A study guide to binding the helical face of uL29

Look first for a phenylalanine. On this target it sits in a helix among oily side chains, with lysine and arginine close by, so a binder here has to satisfy both grease and positive charge. The target is the large ribosomal subunit protein uL29 from Salinispora tropica. All structures and binding outcomes below are computed, not measured in any experiment.

Target sequence: MAAGVKAAELRELSEEELVTKLREAKAELFNLRVQAATGQLDNNRRLQVIRREIARIYTIMRERELGLSAAPTEVTAG

Starting binder, a 67-residue minibinder and the first template: MMTKIEKAEKLFDKDWDEYMKITEKRIKEAKKSGNEDDLKEVIKMLQKQWQKFLDFITEKLKKYLSQ

This is the structural model for those sequences.
């Protein structure tokens, strides 16, 4: 059900939005891991989707830090 | 050579893995006791501690990206 955010959509986010997405993804990952531990998780697919999203967010952040990709033009204001 | 973001990622993911091992162990122990209130309280406390950690990492990452 929950679709992961695609890499192209993540690359459009401002720096602040990207950090917010990371926080939300890590919070969701924690909740899913707890659900798995209690036996309430029906579908491991969301775990994999969220893990991939987190990895992509970190990759984009590292690329921007190194100057390998530019932040969106609106991002530099905000 | 690792960037600031890369160092933060590795440190927090290592701490996250350790925290999740402890979390899973404590949840399993609470389930074995059969006390539903203990289980819910443990989860609530672990979630609250995790939220504080998330706030800390996201504030550092914001600073790194805005420099």
């Amino acid at each position: 059900m929950a679709a992961g955010v695609k890499a192209a959509e993540l690359r459009e986010l401002s720096e602040e939005e990207l950090v917010t997405k990371l926080r939300e993804a890590k919070a969701e990952l924690f909740n899913l891991r707890v659900q798995a531990a209690t036996g309430q998780l029906d579908n491991n697919r969301r775990l994999q989707v969220i893990r991939r999203e987190i990895a992509r967010i970190y990759t984009i952040m590292r690329e921007r830090e190194l100057g390998l990709s530019a932040a969106p033009t609106e991002v530099t204001a905000g | 050579m690792m960037t600031k973001i890369e160092k933060a990622e590795k440190l927090f993911d290592k701490d996250w893995d350790e925290y999740m091992k402890i979390t899973e162990k404590r949840i399993k122990e609470a389930k074995k006791s059969g006390n539903e209130d203990d289980l819910k309280e443990v989860i609530k406390m672990l979630q609250k501690q995790w939220q504080k950690f998330l706030d800390f990492i996201t504030e550092k990452l914001k600073k790194y990206l805005s420099q």

The phenylalanine is target F30. Along its helix lie target E15, V19, R23, K26, A27, R33, V34 and A37, and a second helix adds target Y58, M61, R62 and E65. The template lays two helices against them. Binder W16, M20, L46, Q47 and W50 pack on F30, while binder D13, E24 and D55 form salt bridges with K26, R33 and R23. For each mutant, guess the outcome before reading the result.

Mutant 1. I5V and E9D each shorten a side chain on the first binder helix. What happens to binding?
Result: The mutant is expected to be a weaker binder, so the template stays. V5 still packs on target M61 and E65, but the backbone H-bond from position 5 to E65 is gone. D9 keeps E9's packing on Y58 and adds an H-bond to it. Elsewhere, T3 loses its H-bond to E65 and L65 its packing on M61. The smaller valine may hold this end less firmly, though the two substitutions cannot be separated.

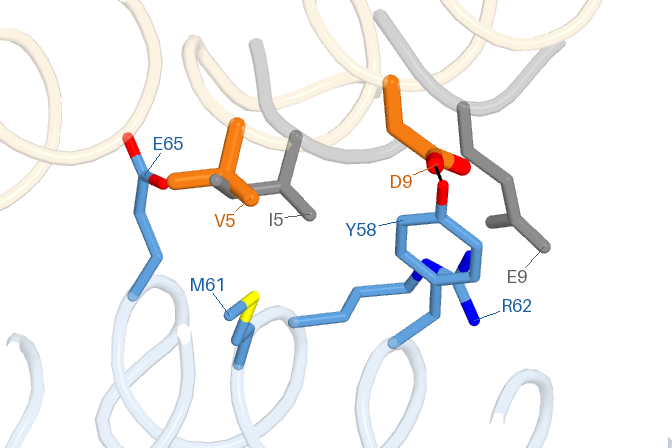
Close-up of I5V and E9D, with the old side chains gray, the new ones orange, and target residues Y58, M61, R62 and E65 blue. Dashes in these pictures mark polar contacts in a single prediction; some don't hold up in repeat predictions, and the text doesn't count them.

Mutant 2. M20L swaps one oily side chain for another in the middle of helix 1. Does the shape matter?
Result: Predicted affinity is about the same, and the template is kept. Both M20 and L20 pack on target F30 and R33. The likely reason is that either side chain offers a similar nonpolar surface.

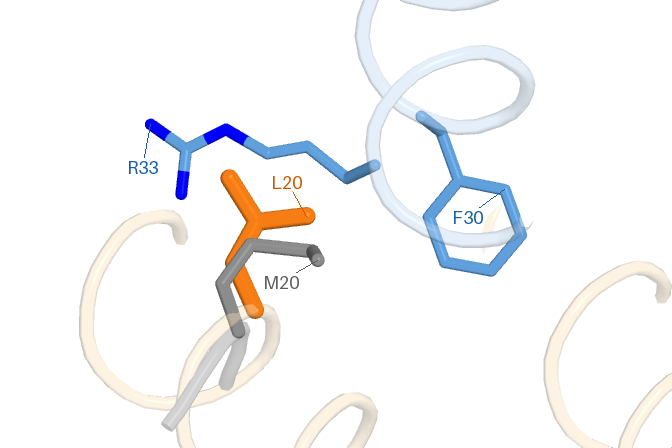
Close-up of M20L with target residues F30 and R33.

Mutant 3. T3K and K4G alter the start of the binder, and D55A removes an acid from helix 2. What does the trio do?
Result: It scores below the template, which remains in place. In the template, T3 H-bonds to and packs on target E65, K4 gives E65 a backbone H-bond, and D55 forms a salt bridge with R23. The mutant's pose is too uncertain to show what replaces these. Alanine cannot pair with R23's charge, which may contribute, but no single substitution can be blamed.

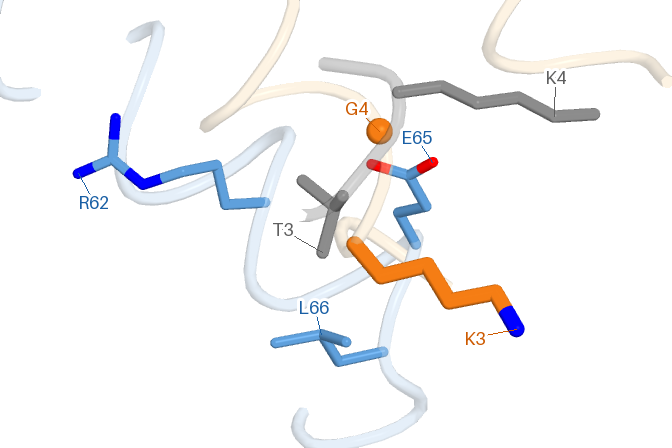
Close-up of T3K and K4G, the mutant laid onto the earlier design's pose, with target residues R62, E65 and L66.

Mutant 4. I27F puts a bulky ring on helix 1, and T58S trims a methyl on helix 2. Is more grease better?
Result: The mutant is less likely to bind, by the model, and is not carried forward. I27 packs on target V34, A37 and T38, and T58 on V19 and R23. The new contacts cannot be read with confidence. Phenylalanine may be too large for a patch lined by small residues, but T58S could also matter.

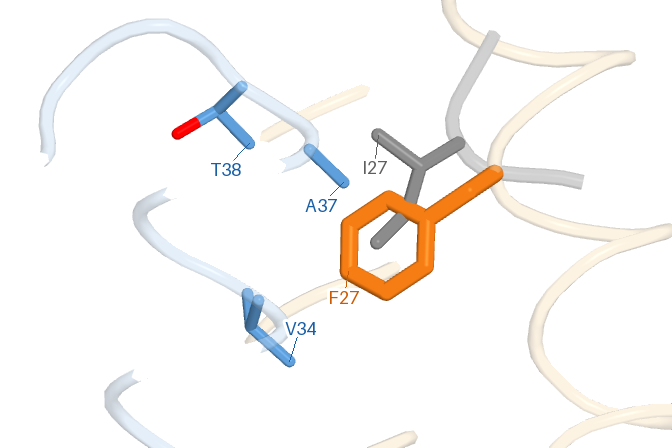
Close-up of I27F, the mutant laid onto the earlier design's pose, with target residues V34, A37 and T38.

Mutant 5. E6I and E9D change two acids on helix 1, while L65Q makes the end of helix 2 polar. What follows?
Result: The combination is expected to reduce affinity, and the template stands. E6 packs on target R62, E9 on Y58, and L65 on E15 and M61. No reliable placement emerges for the replacements. Glutamine is a poorer partner than leucine for oily M61, which is one possible cause among three changes.

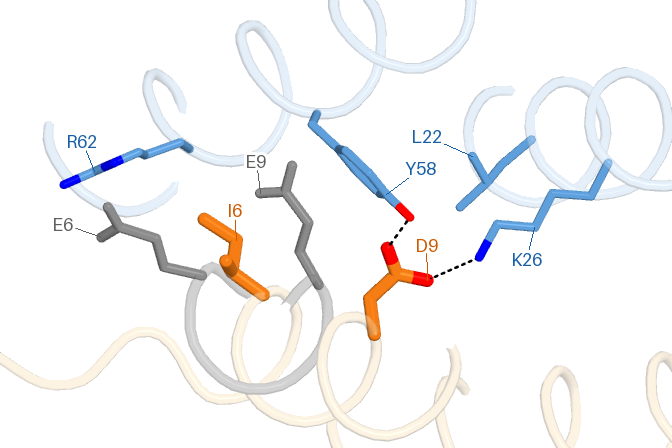
Close-up of E9D and E6I with target residues L22, K26, Y58 and R62.

Mutant 6. E24K reverses a charge, while I43M and L65I exchange oily side chains. Which way does binding go?
Result: Predicted affinity is lower, so nothing is adopted. E24 forms a salt bridge with target R33 and packs on A37, I43 packs on V34, and L65 packs on E15 and M61. The modelled interface is not trustworthy enough to trace the new contacts. Lysine would face R33 with like charge, a plausible penalty, though the other two substitutions are not excluded.

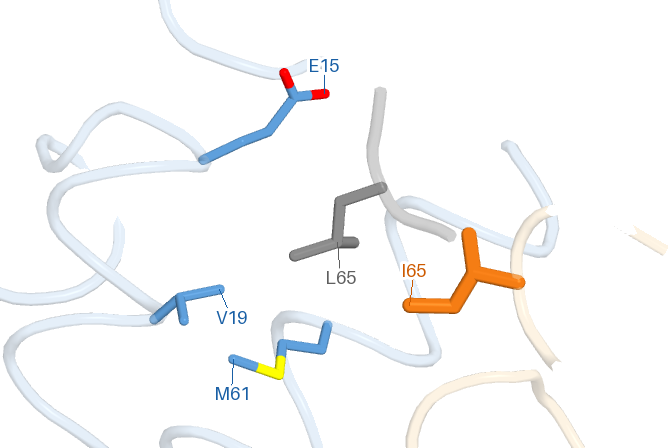
Close-up of L65I, the mutant laid onto the earlier design's pose, with target residues E15, V19 and M61.

Mutant 7. K62L replaces a charged side chain with an oily one near the end of helix 2. Is the charge needed?
Result: The mutant scores level with the template, which is retained. K62 packs on target V19; L62 does too, and adds E16. Meanwhile T58 loses its packing on R23. The small gain and loss may offset each other.

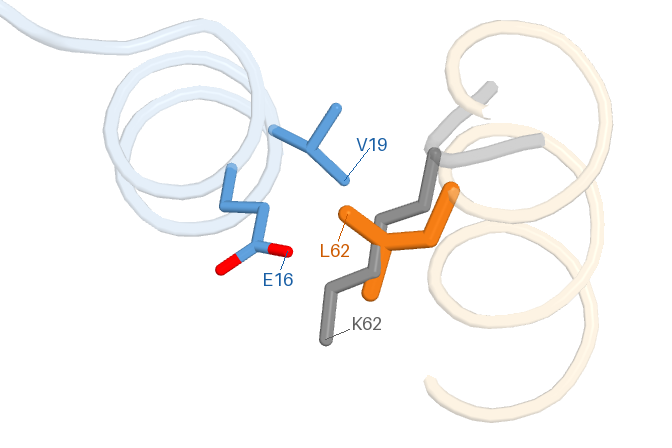
Close-up of K62L with target residues E16 and V19.

Mutant 8. K4Y adds a ring, E24D shortens an acid, and K62L appears again. Can they work together?
Result: The trio is expected to be a weaker binder, and the template is unchanged. K4 makes a backbone H-bond to target E65, E24 pairs with R33 and packs on A37, and K62 packs on V19. What the new side chains do is unclear. Aspartate keeps the negative charge but reaches less far, which might weaken the pairing with R33; K4Y remains an equally open suspect.

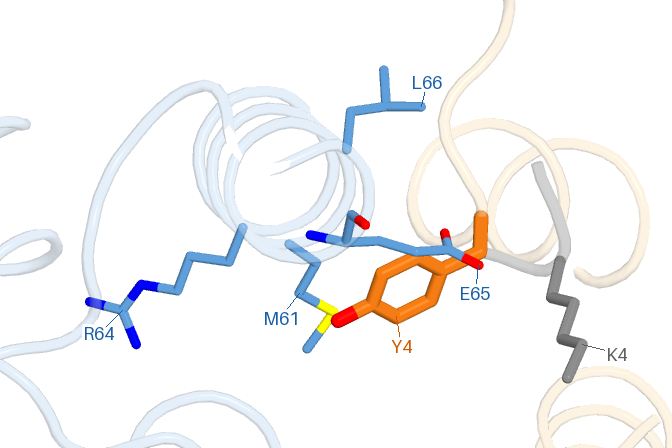
Close-up of K4Y, the mutant laid onto the earlier design's pose, with target residues M61, R64, E65 and L66.

Mutant 9. E6D and Y19S fall on helix 1, and Q47L on helix 2. What is the net effect?
Result: It scores below the template and is set aside. E6 packs on target R62 and Q47 on F30, while Y19 has no steady contact with the target. The model gives no dependable view of the new contacts. Leucine beside F30 looks reasonable on paper, so the contacts do not explain the drop.

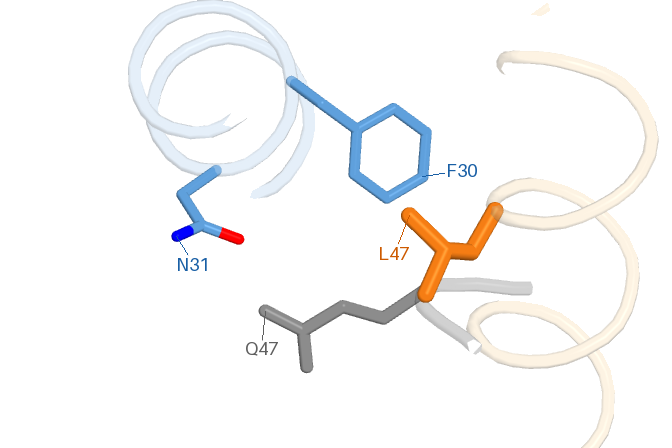
Close-up of Q47L with target residues F30 and N31.

Mutant 10. I43Q is a single substitution of an oily residue by a polar one on helix 2. Is it tolerated?
Result: Predicted affinity is lower, and I43 stays. In the template it packs on target V34. The pose of Q43 is unreliable, but a polar amide is a poor match for valine, which probably accounts for at least part of the loss.

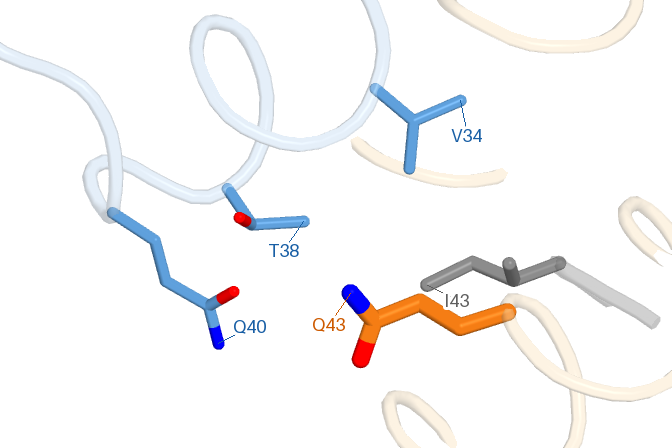
Close-up of I43Q with target residues V34, T38 and Q40.

Mutant 11. E24L removes a charge, L54K adds one, and K62L removes another. How does the set fare?
Result: The mutant is far less likely to bind, by the model, and the template holds. E24 forms a salt bridge with target R33, L54 packs on R23, K26 and A27, and K62 packs on V19. The replacements have no confident placement. Lysine at 54 would bring positive charge toward R23 and K26, a likely source of repulsion, but E24L changes at the same time.

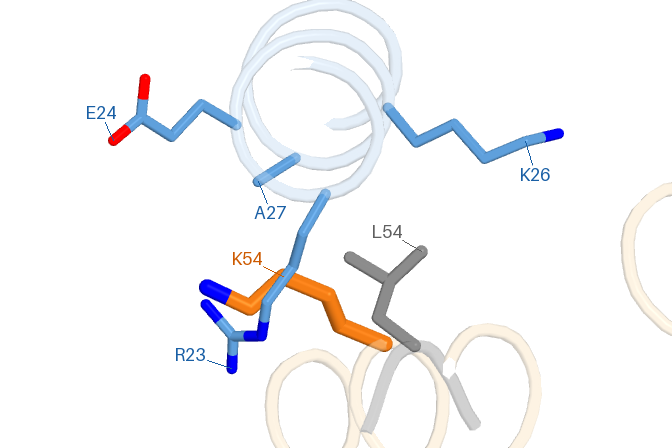
Close-up of L54K, the mutant laid onto the earlier design's pose, with target residues R23, E24, K26 and A27.

Mutant 12. E9I is a lone change from acid to oily side chain on helix 1. Does losing the charge hurt?
Result: It is expected to enhance affinity, and I9 enters the new template. Both E9 and I9 pack on target Y58. F12 now packs on L22 and K26, and W16 gains K26. In exchange, K31 loses an H-bond to the backbone of T38, L54 its contact with K26, and T58 its contact with V19. An oily side chain probably suits the tyrosine ring better than a charged one.

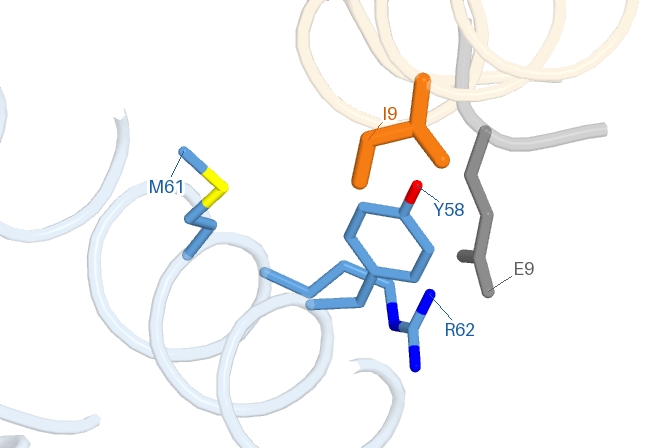
Close-up of E9I with target residues Y58, M61 and R62.

Mutant 13. On that template, F12M replaces an aromatic ring on helix 1, and I57Q makes a helix 2 residue polar. What changes?
Result: The pair scores below the template, so F12 and I57 stay. F12's packing on target L22 and K26 disappears, and M12 has no steady contact. Residue 57 has none before or after. W16 also loses F30, and K31 its H-bond to the backbone of A37, despite new packing by L54 on K26, T58 on V19 and K62 on E16. Loss of the aromatic ring is the more visible explanation, not a proven one.

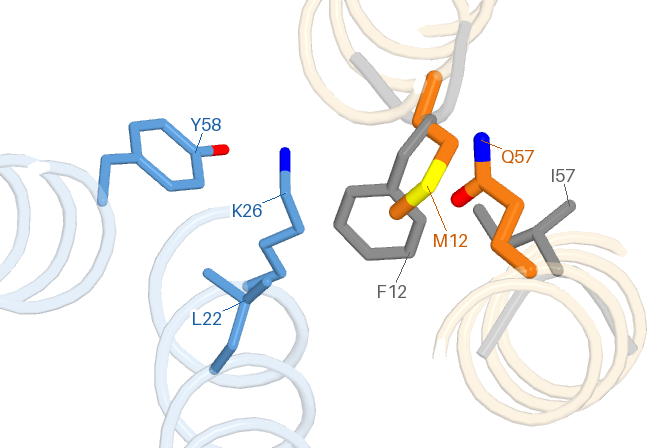
Close-up of F12M and I57Q with target residues L22, K26 and Y58.

Mutant 14. W16T removes a large aromatic side chain from helix 1, and K31H places a ring further along. Can the interface absorb this?
Result: The mutant is predicted to be a stronger binder, and both T16 and H31 join the template. W16 packs on target K26, L29, F30 and R33; T16 keeps only K26, but adds an H-bond to it. K31's H-bond to the backbone of A37 gives way to H31 packing on T38. I9 gains M61, F12 gains Y58, and D17 forms a salt bridge with R33. That new charge pair may help offset the lost packing, but the share owed to each substitution is unknown.

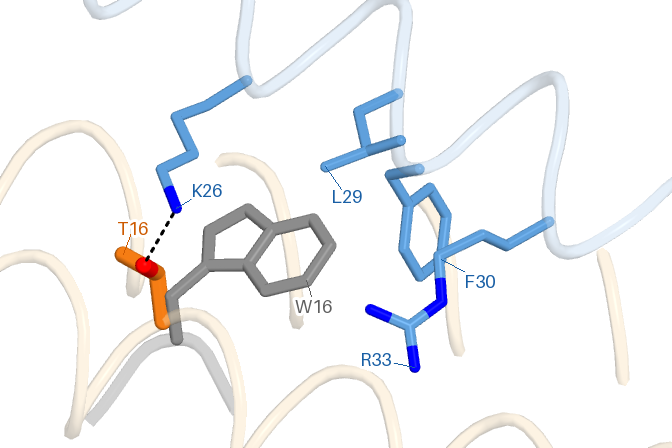
Close-up of W16T with target residues K26, L29, F30 and R33.

Mutant 15. Q47K adds a positive charge on helix 2, alongside I57Q. Does either register?
Result: Predicted affinity barely moves, and the template keeps Q47 and I57. K47 packs on target F30 just as Q47 does, and residue 57 still has no steady contact. L61 gains M61, while E6 loses its salt bridge with R62. The unchanged packing on F30 fits the flat outcome.

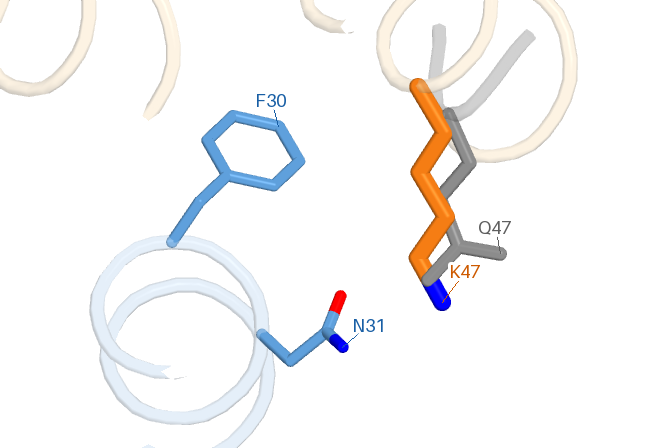
Close-up of Q47K with target residues F30 and N31.

Mutant 16. E6Q removes the charge from a helix 1 residue but keeps its size. Is the charge essential?
Result: The mutant is about as likely to bind as the template, by the model, and E6 remains. E6 both packs on target R62 and forms a salt bridge with it; Q6 keeps only the packing. This charge pair apparently adds little to the prediction.

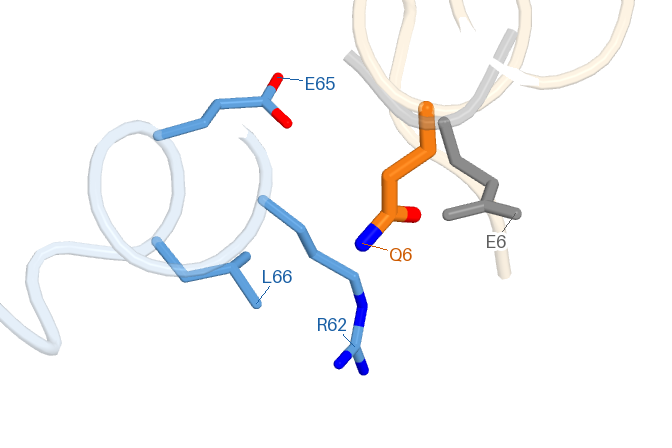
Close-up of E6Q with target residues R62, E65 and L66.

Mutant 17. E6D keeps the charge at the same position but shortens the side chain. Does length matter?
Result: Expected affinity is essentially unchanged, and E6 is kept. D6 retains both the packing on target R62 and the salt bridge, which is consistent with the level result.

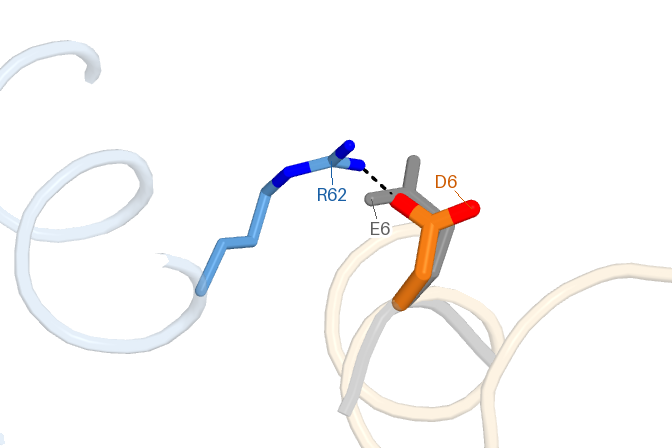
Close-up of E6D with target residue R62.

Mutant 18. K28N removes a positive charge from helix 1, while Q47K and S66K add two on helix 2. Where does this leave binding?
Result: The trio scores above the template, and N28, K47 and K66 are all adopted. K28's packing on target A37 fades to a faint touch, K47 still packs on F30, and K66 loses S66's slight contact with E15. M20 gains K26, while K62 loses E16. These contacts do not clearly explain the gain, and the three substitutions cannot be ranked.

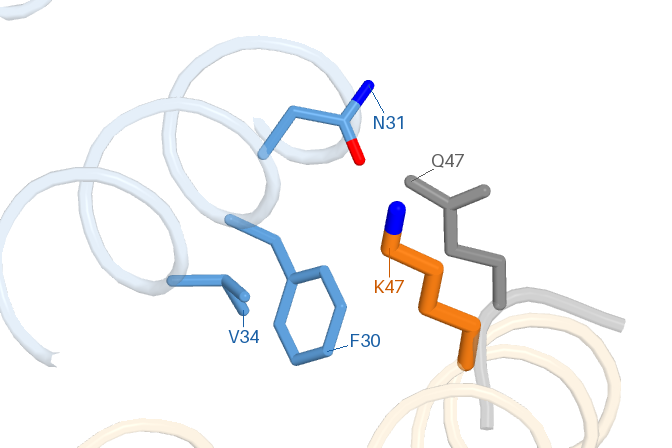
Close-up of Q47K with target residues F30, N31 and V34.

This last template is the overall best, predicted to bind far more strongly than the starting design. It carries E9I, W16T, K28N, K31H, Q47K and S66K.

Final binder: MMTKIEKAIKLFDKDTDEYMKITEKRINEAHKSGNEDDLKEVIKMLKKQWQKFLDFITEKLKKYLKQ

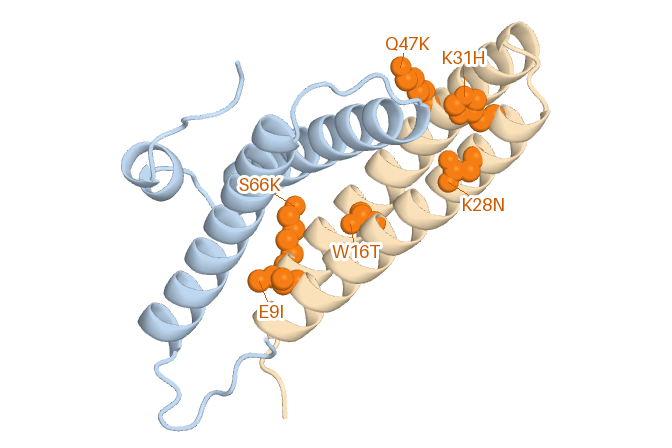
The whole final complex, with the target pale blue, the binder pale orange, and the side chains that differ from the start shown as orange spheres.

What does this target want from a binder? The predictions favor an oily strip on helix 1. I5 and I9 meet target M61 and R62, with I9 also on Y58; F12 covers L22 and K26; M20 reaches F30; and I27 sits on V34 and A37. Position 9 has the clearest lesson, since isoleucine alone improves on glutamate, while aspartate appears only in weaker combinations. Position 20 accepts methionine or leucine. An aromatic ring looks useful at 12, with some doubt because F12M was tested alongside I57Q.

Around the grease, the target's positive residues call for acids: D13 for K26, D17 and E24 for R33, and D55 for R23. Every change tried at E24 or D55 belongs to a weaker combination, so keeping these acids is prudent rather than proven. E6 is more forgiving, because glutamine and aspartate each score level there when tested alone.

On helix 2, W50 packs on K26, A27 and F30, and L54 on R23 and A27. K47 packs on F30 as glutamine does. K62 can become leucine without a predicted cost in the starting design.

Avoid a polar side chain at I43, the one loss on helix 2 pinned to a single substitution. Be wary of positive charge at 24 or 54, and of bulk at 27, though those warnings come from mixed mutants. Finally, do not assume that a bigger aromatic is always better: the predictions favor threonine over tryptophan at 16, at least when histidine arrives at 31.